Minibinder mutations against a bacterial pyridoxamine 5'-phosphate oxidase family protein

The starting design was a 67-residue minibinder that laid two helices against the target, a bacterial pyridoxamine 5'-phosphate oxidase family protein.

Target: MLEPKLIEILTTPPDAAVAIATQGRGGAHLVNSWNSYIEVYEGDKLLVPVGRMEQTEKNLREDPRILVTICHRDVEGWHYKGTGFLIRGEGVFVKEGPPYEIIKGRFPWARAALVIKVGEVEQTL

Starting design: SMTPEEVDAYFDVHMKALDRALKQDPESQRFVIDKALRFLARNYESLGPDRRKSLLKAIRAVAKALN

Predicted starting complex, target first:
Amino acid sequence: MLEPKLIEILTTPPDAAVAIATQGRGGAHLVNSWNSYIEVYEGDKLLVPVGRMEQTEKNLREDPRILVTICHRDVEGWHYKGTGFLIRGEGVFVKEGPPYEIIKGRFPWARAALVIKVGEVEQTL
Amino acid sequence: SMTPEEVDAYFDVHMKALDRALKQDPESQRFVIDKALRFLARNYESLGPDRRKSLLKAIRAVAKALN
């Protein structure tokens, strides 16, 4: 089960940037998304719409490890307003099936869905 | 599909977000409505009739405030 506090970040306006890191031969590669774009799937997966993300796709084919970080200033943290998470998991791009249909239905511009199987979730604030 | 415990916890998150949205700007209201509708659709069977009714009522209230 993904932590309710993380779900709160994904459900709380306004848009907060999401950073997605993958491991490439030339080092780490980062791309962005938004908390509003992320869908929770089957309780342990995050779905992200893919526009370009060509290097991210390339990296994940060779090494499926993925890091995601998100912060939200308006969600209560341990001591103060504002909290964030580091998420470790494995990612894959899919171009068919239910995760793809979910993403494509919401984001017609998406060429794929990035499916992140969440392994570890660490609150950072 | 999520477990009953997961559905219950996430339902509470959405209900609280919808309640806060009543007094928020239209962009925030649309954000929260969209999230709640997608949650409802994806978890329709797991939510059961009482939670479905509560979510729909809360969504409608925010939508009314938006108009």

The binder's first helix ran along the target's N-terminal stretch, from Met1 to Thr11. Its second helix covered target Pro13 and Asn35 to Glu39, and reached Ile102 and Arg106. All structures and outcomes here were computed, and no affinity was measured. Each mutant was built on and compared with the reference, the best design up to that point.

1. Y10S and K35E changed binder Tyr10, which lay against target Met1 and Ile7 and hydrogen-bonded to the Leu2 backbone, and Lys35, which bonded to the backbone of target Leu10, Asn35, Ser36 and Ile38. When both were introduced, the predicted complex was far weaker, with no reliable placement. Serine lacks the ring's reach, and glutamate cannot donate hydrogen bonds to backbone carbonyls; either could have been responsible.

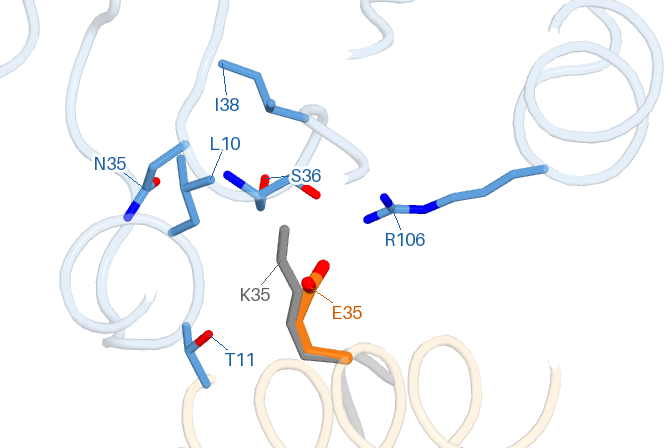
K35E overlaid on the reference pose near target Leu10, Asn35, Ser36 and Ile38, with the old side chain gray, the new one orange and target residues blue. Dashes in these pictures mark polar contacts in a single prediction; only those that persist from model to model count as bonds in the text.

2. F31L and R42F replaced binder Phe31, nestled among target Thr11, Thr12, Pro13, Asp15, Asn35 and Ser36, and Arg42, which paired with target Glu39 and touched Ile102. For predicted binding, the pair was strongly detrimental. The mutant's position was uncertain, plausibly because it had lost both a broad aromatic face and a salt bridge.

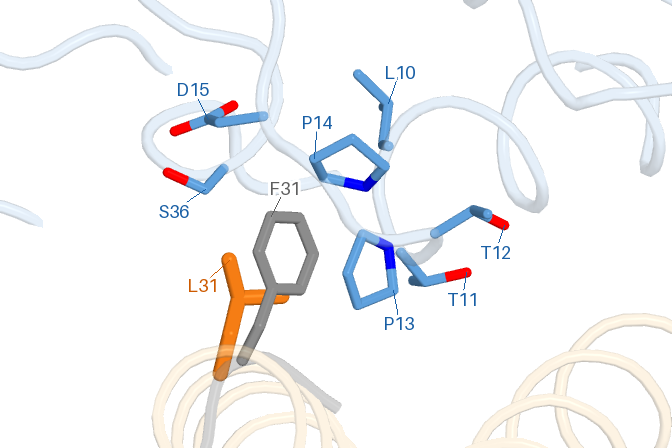
F31L beside target Thr11, Pro13, Asp15 and Ser36.

3. F31Y and D34S altered the same ring and binder Asp34, the salt-bridge partner of target Arg106. With these applied, predicted binding stayed about flat, and the reference was retained. Tyr31 kept most of the packing and hydrogen-bonded to the backbone of target Leu10 and Ser36, while Ser34 made no lasting contact. Either the bridge mattered little or the new bonds offset its loss.

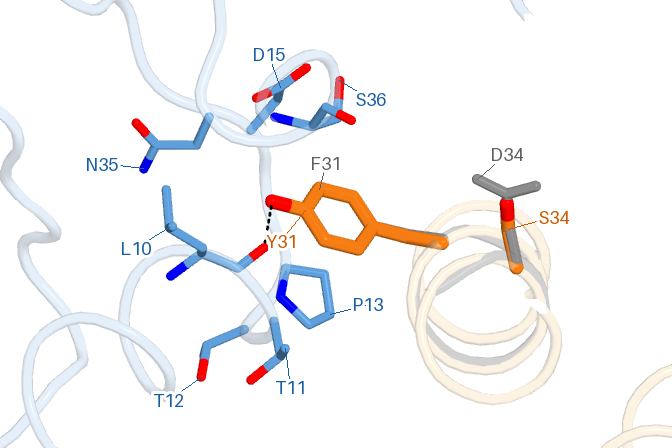
F31Y and D34S with target Leu10, Pro13, Asn35 and Ser36.

4. H14L, S28E and F31K changed binder His14, on target Thr11, Ser28, on target Pro13, and the Phe31 ring. With all three introduced, the modelled complex was much weaker and lacked a dependable pose. Placing charges against the proline-containing loop may have been costly, though no mutation was isolated.

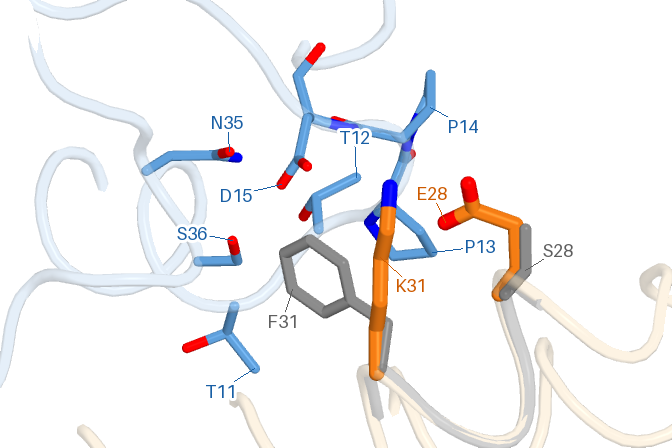
F31K and S28E overlaid on the reference pose near target Thr12, Pro13 and Asp15.

5. M2N and D8A replaced binder Met2, which rested on target Gly43, and Asp8, which had no persistent target contact. As far as predicted binding went, they were beneficial, and this mutant became the reference. Asn2 only grazed target Glu42 and Gly43, and Ala8 stayed clear, so contacts did not explain the gain.

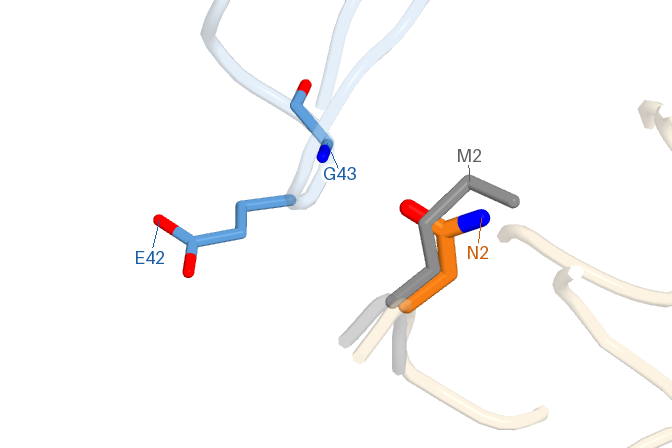
M2N near target Glu42 and Gly43.

6. E6D and K35V shortened binder Glu6, which touched target Met1 and bonded to its backbone, and Lys35, the donor to the target backbone around Asn35. Once they were applied, predicted binding fell sharply. Asp6 still touched Met1 and Val35 touched target Thr11, but both positions lost their hydrogen bonds. Valine's lack of an amine was a likely contributor.

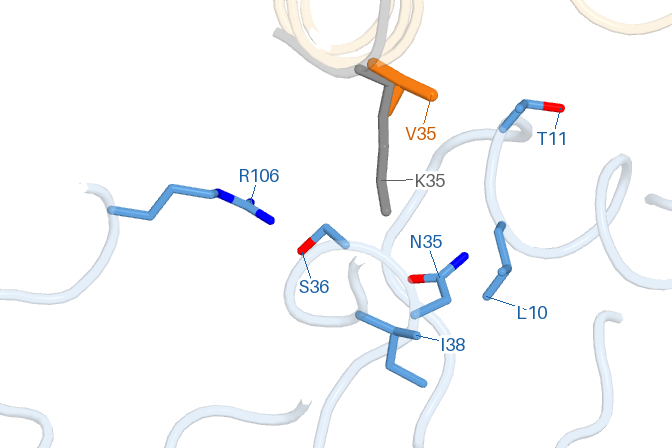
K35V facing target Leu10, Thr11, Asn35 and Ile38.

7. N2K and Y10L changed binder Asn2, at the fringe near target Glu42, and Tyr10, against target Met1, Leu2 and Ile7. When they were introduced, the predicted complex was far weaker and its arrangement unclear. Leucine preserved hydrophobicity but not tyrosine's shape or hydroxyl, which may have mattered.

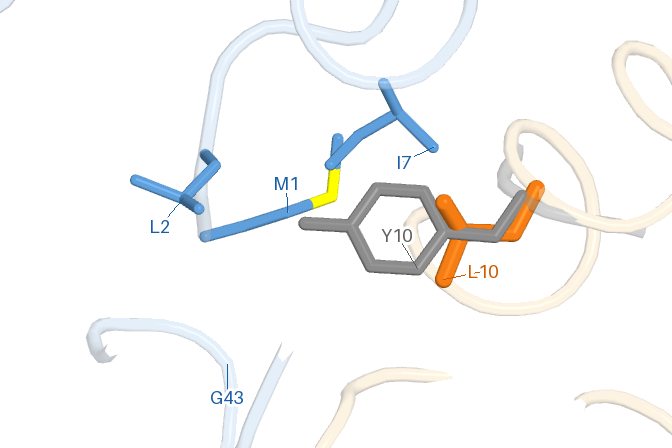
Y10L near target Met1, Leu2 and Ile7.

8. N2D, A17L and R42K altered binder Asn2 and Ala17, which brushed target Glu42 and Thr11 respectively, and Arg42, then resting on target Ile102. The combination was highly detrimental to predicted binding, leaving no trustworthy pose. Aspartate near Glu42, extra bulk near Thr11 and loss of arginine's flat guanidinium group were all possible causes.

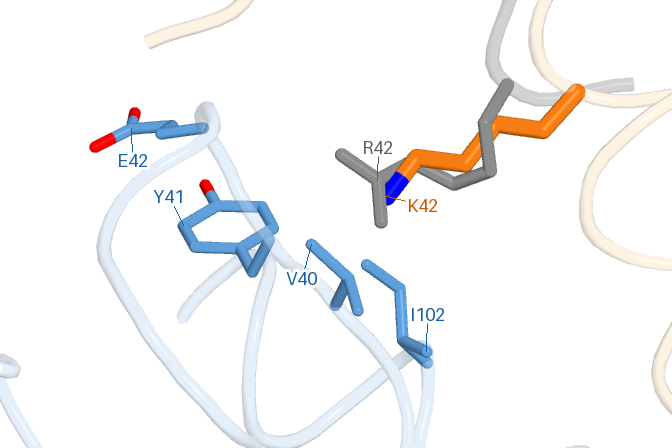
R42K overlaid on the reference pose beside target Val40, Tyr41 and Ile102.

9. F31D and R42K replaced the binder's ring against the target Thr11 to Asp15 loop and its arginine on target Ile102. With both applied, predicted binding dropped steeply, and the binder could not be placed reliably. Aspartate would have given up the ring's packing and brought a like charge toward target Asp15.

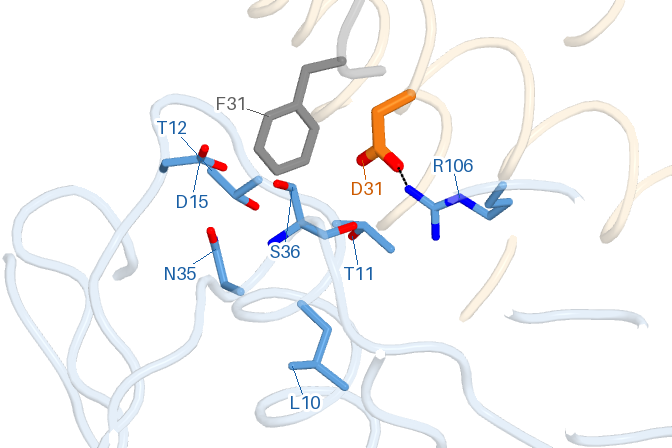
F31D among target Thr11, Asp15, Asn35 and Ser36.

10. R20Q and D34E changed binder Arg20, which skimmed target Thr12, and Asp34, paired with target Arg106. On their introduction, the computed complex was much weaker, with no settled geometry. Glutamate kept the charge and Arg20 had been peripheral, so the earlier contacts offered little explanation.

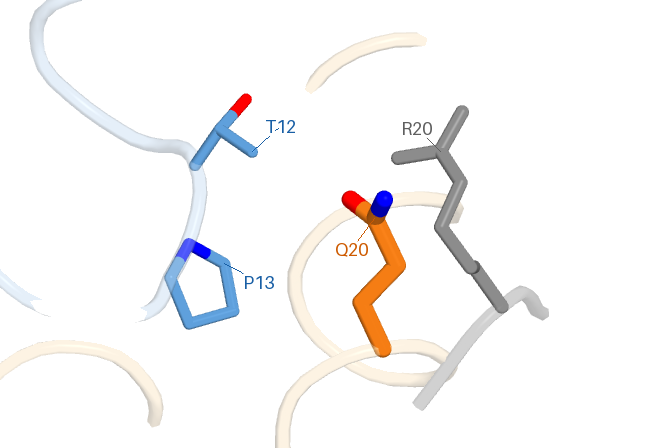
R20Q near target Thr12 and Pro13.

11. S46G removed the side chain of binder Ser46, a second-helix residue with no regular target contact. For predicted binding it was essentially neutral, and it was not kept. Gly46 also stayed off the target, consistent with a position outside the interface.

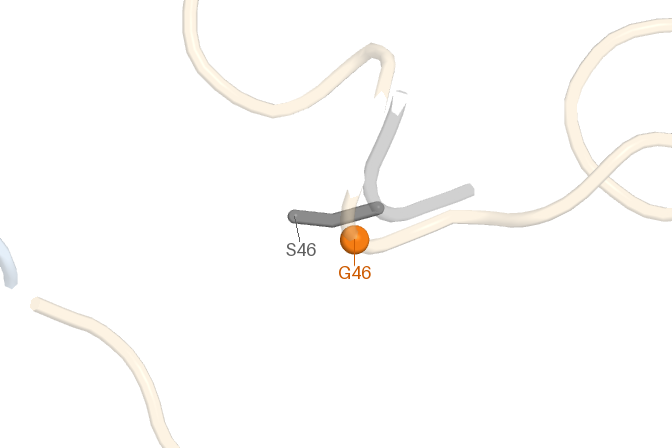
S46G, with no target residue close enough to be drawn.

12. E6A trimmed binder Glu6, which lay against target Met1 and hydrogen-bonded to its backbone. When it was applied, predicted binding went up, making this mutant the reference. Ala6 kept the packing without the bond. A bond to an exposed chain end may have been worth little, and alanine favors helices, but the contacts alone did not account for the gain.

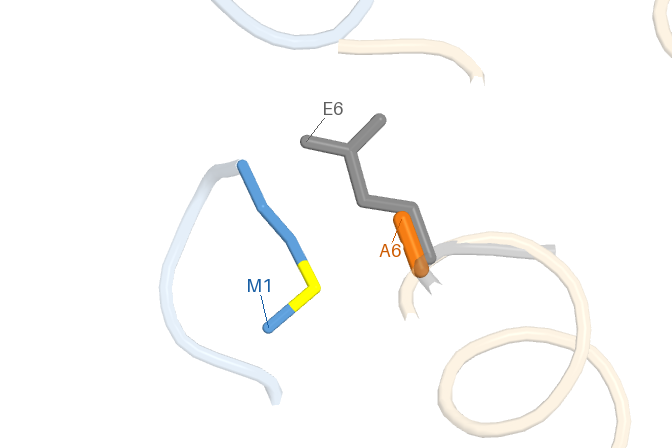
E6A beside target Met1.

13. Y10V, K35R and R38Y replaced binder Tyr10, on the target's N-terminal stretch, Lys35, with its backbone bonds, and Arg38, which paired with target Glu39 and lay against Arg106. With these introduced, the predicted complex was far weaker and poorly defined. Arginine kept the charge at position 35 but may have fitted badly; the lost ring and salt bridge were equally plausible causes.

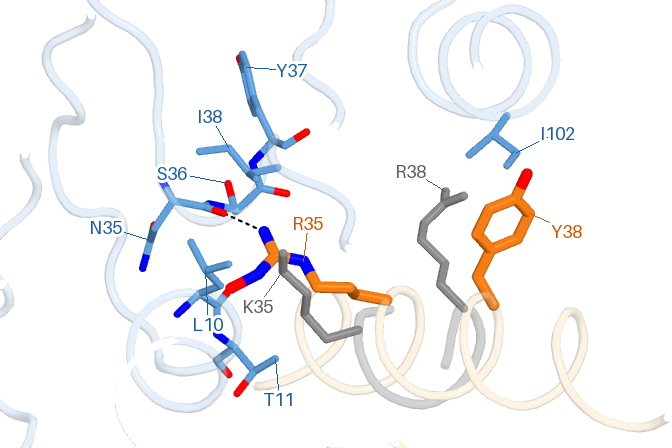
K35R and R38Y near target Asn35, Ser36, Ile38 and Ile102.

14. V13T and D34H changed binder Val13, seated on target Ile7, Glu8 and Thr11, and Asp34, opposite target Arg106. In terms of predicted binding, they were severely detrimental, and no credible pose emerged. Threonine put a hydroxyl into a packing contact, while histidine may have suited Arg106 less than the small serine tried earlier.

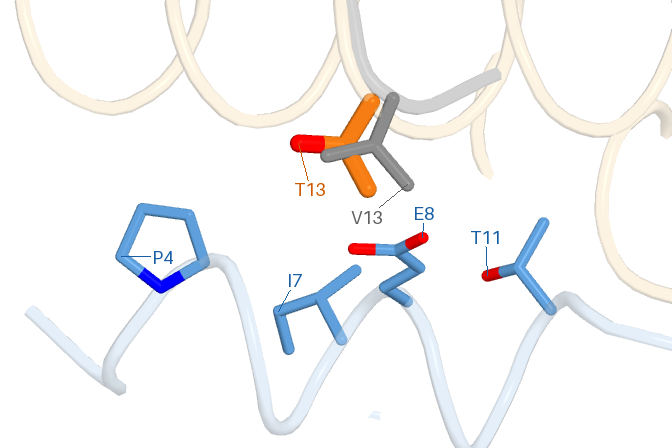
V13T overlaid on the reference pose against target Ile7, Glu8 and Thr11.

15. S1M, F31K and R42E altered binder Ser1, joined backbone to backbone with target Glu42, Phe31, on the target's Pro13 loop, and Arg42, on target Tyr41 and Ile102. After they were applied, predicted binding went far down. Binder Met1 kept the backbone bond and Lys31 paired with target Asp15, but binder Glu42 made only glancing contact. Binder Val13 and His14 left target Thr11, and Lys35 lost its bond to target Leu10. The new salt bridge apparently could not make up for these losses and the missing ring.

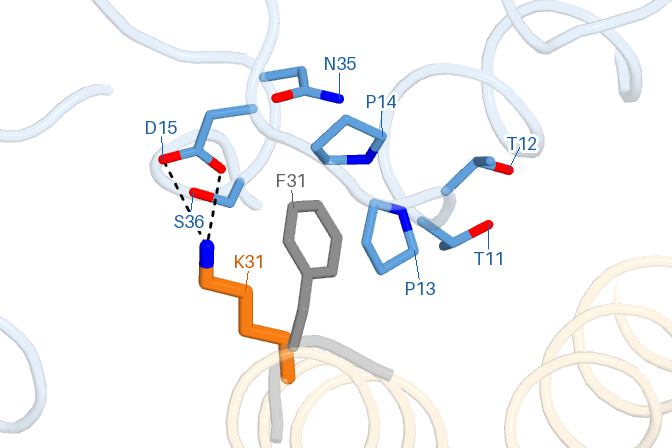
F31K with target Pro13, Asp15 and Ser36.

16. A17V enlarged binder Ala17, which only just reached target Thr11. When it was introduced, the predicted complex was about the same, so the reference stood. Val17 brushed target Glu8, Thr11 and Thr12, and binder Lys16 paired with target Glu8 while nearing Lys5, a like charge. Binder Val13 lost target Thr11 and Phe31 lost target Asn35, so gains and losses may have cancelled.

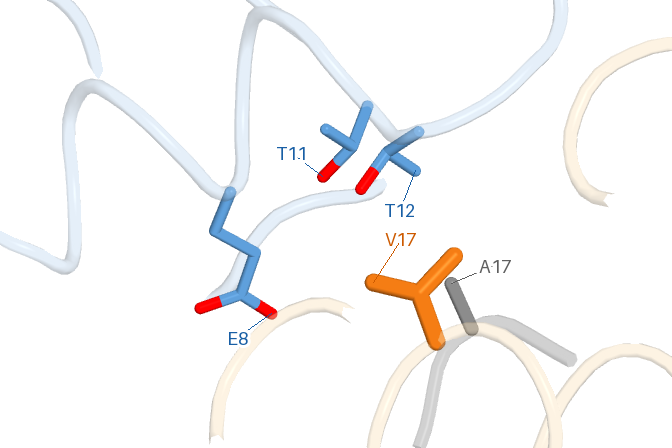
A17V near target Glu8, Thr11 and Thr12.

17. N2L, D19K and K23N replaced binder Asn2, Asp19 and Lys23, none then in sustained contact with the target. As far as predicted binding went, the set was beneficial, and it became the reference. Leu2 grazed target Glu42 and Gly43, while Lys19 and Asn23 stayed away. Binder Lys16 and Arg42 gained salt bridges to target Glu8 and Glu39 respectively, although Tyr10 stopped packing against target Met1. The benefit may have been indirect and could not be assigned to one mutation.

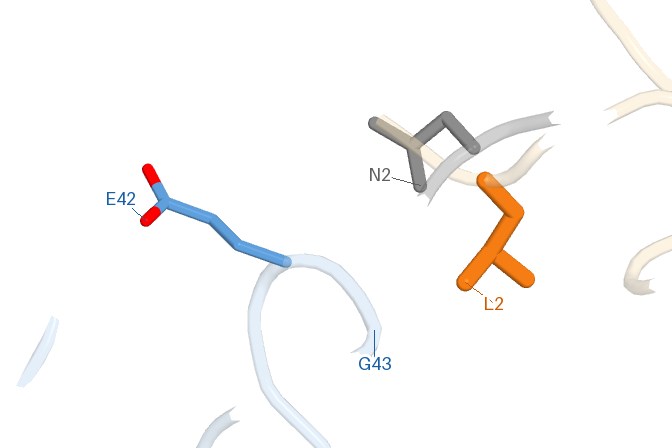
N2L beside target Glu42 and Gly43.

18. H14N and R42Y changed binder His14, on target Thr11, and Arg42, which paired with target Glu39 and touched Ile102. With both applied, predicted binding decreased greatly. Asn14 scarcely reached Thr11 and Tyr42 held no contact, though binder Tyr10 regained target Met1. Loosening both helices at once probably explained the drop.

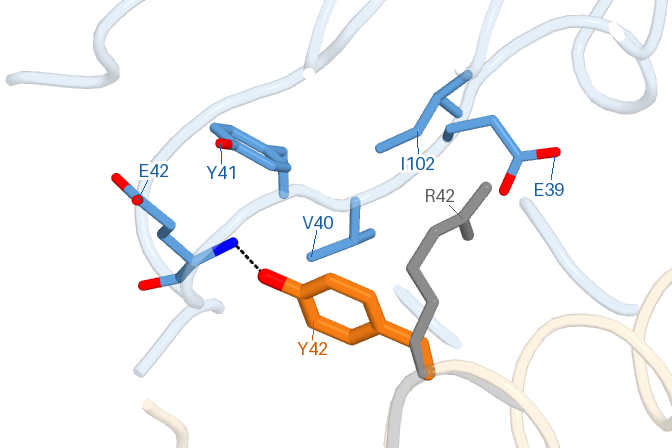
R42Y near target Glu39, Tyr41 and Ile102.

19. K35A cut back binder Lys35, which bonded to the backbone of target Leu10, Asn35, Ser36 and Ile38 and touched Thr11 and Ser36. When it was introduced, the predicted complex was weaker. Ala35 only brushed Thr11, and binder Val13, Lys16 and Phe31 lost contact with target Thr11, Glu8 and Asn35 respectively. The lysine thus appeared to help seat both helices, despite its proximity to the target's positive Arg106.

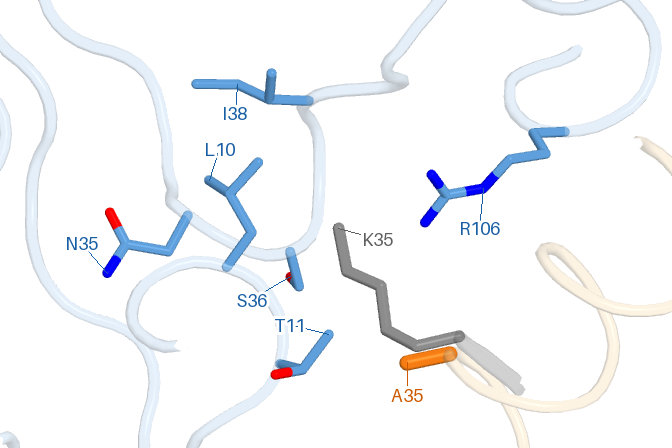
K35A facing target Leu10, Asn35, Ser36 and Ile38.

The best design overall was mutant 17, which carried M2L, E6A, D8A, D19K and K23N relative to the start. It was predicted to bind far better than the starting design, with a confidently modelled interface.

Final design: SLTPEAVAAYFDVHMKALKRALNQDPESQRFVIDKALRFLARNYESLGPDRRKSLLKAIRAVAKALN

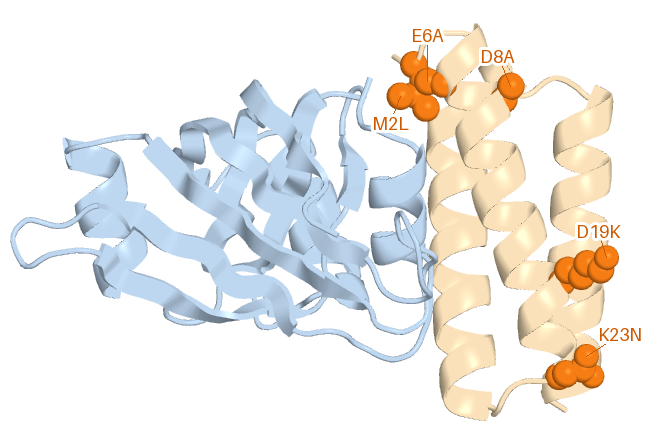
The final complex, with the target pale blue, the binder pale orange and side chains that differ from the start as orange spheres.

Against this target, the predictions favored lysine at binder position 35, reaching the backbone of target Leu10, Asn35, Ser36 and Ile38, and an aromatic ring at 31, phenylalanine or possibly tyrosine, against the target's Pro13 loop. They also favored keeping binder Tyr10, Val13 and His14 along target Ile7 to Thr11, and Arg38 and Arg42 opposite target Glu39, although these were only ever changed alongside other residues. Binder Asp34 paired with target Arg106, but serine was tolerated there in the company of Tyr31.

Predicted gains came at or beyond the rim, including a small alanine at binder position 6, and left the central side chains intact. The changes to avoid, on these predictions, were replacing Lys35, putting a charged or aliphatic residue at 31, removing the ring at 10, and substituting Arg42, since even mutants with lysine there fared badly.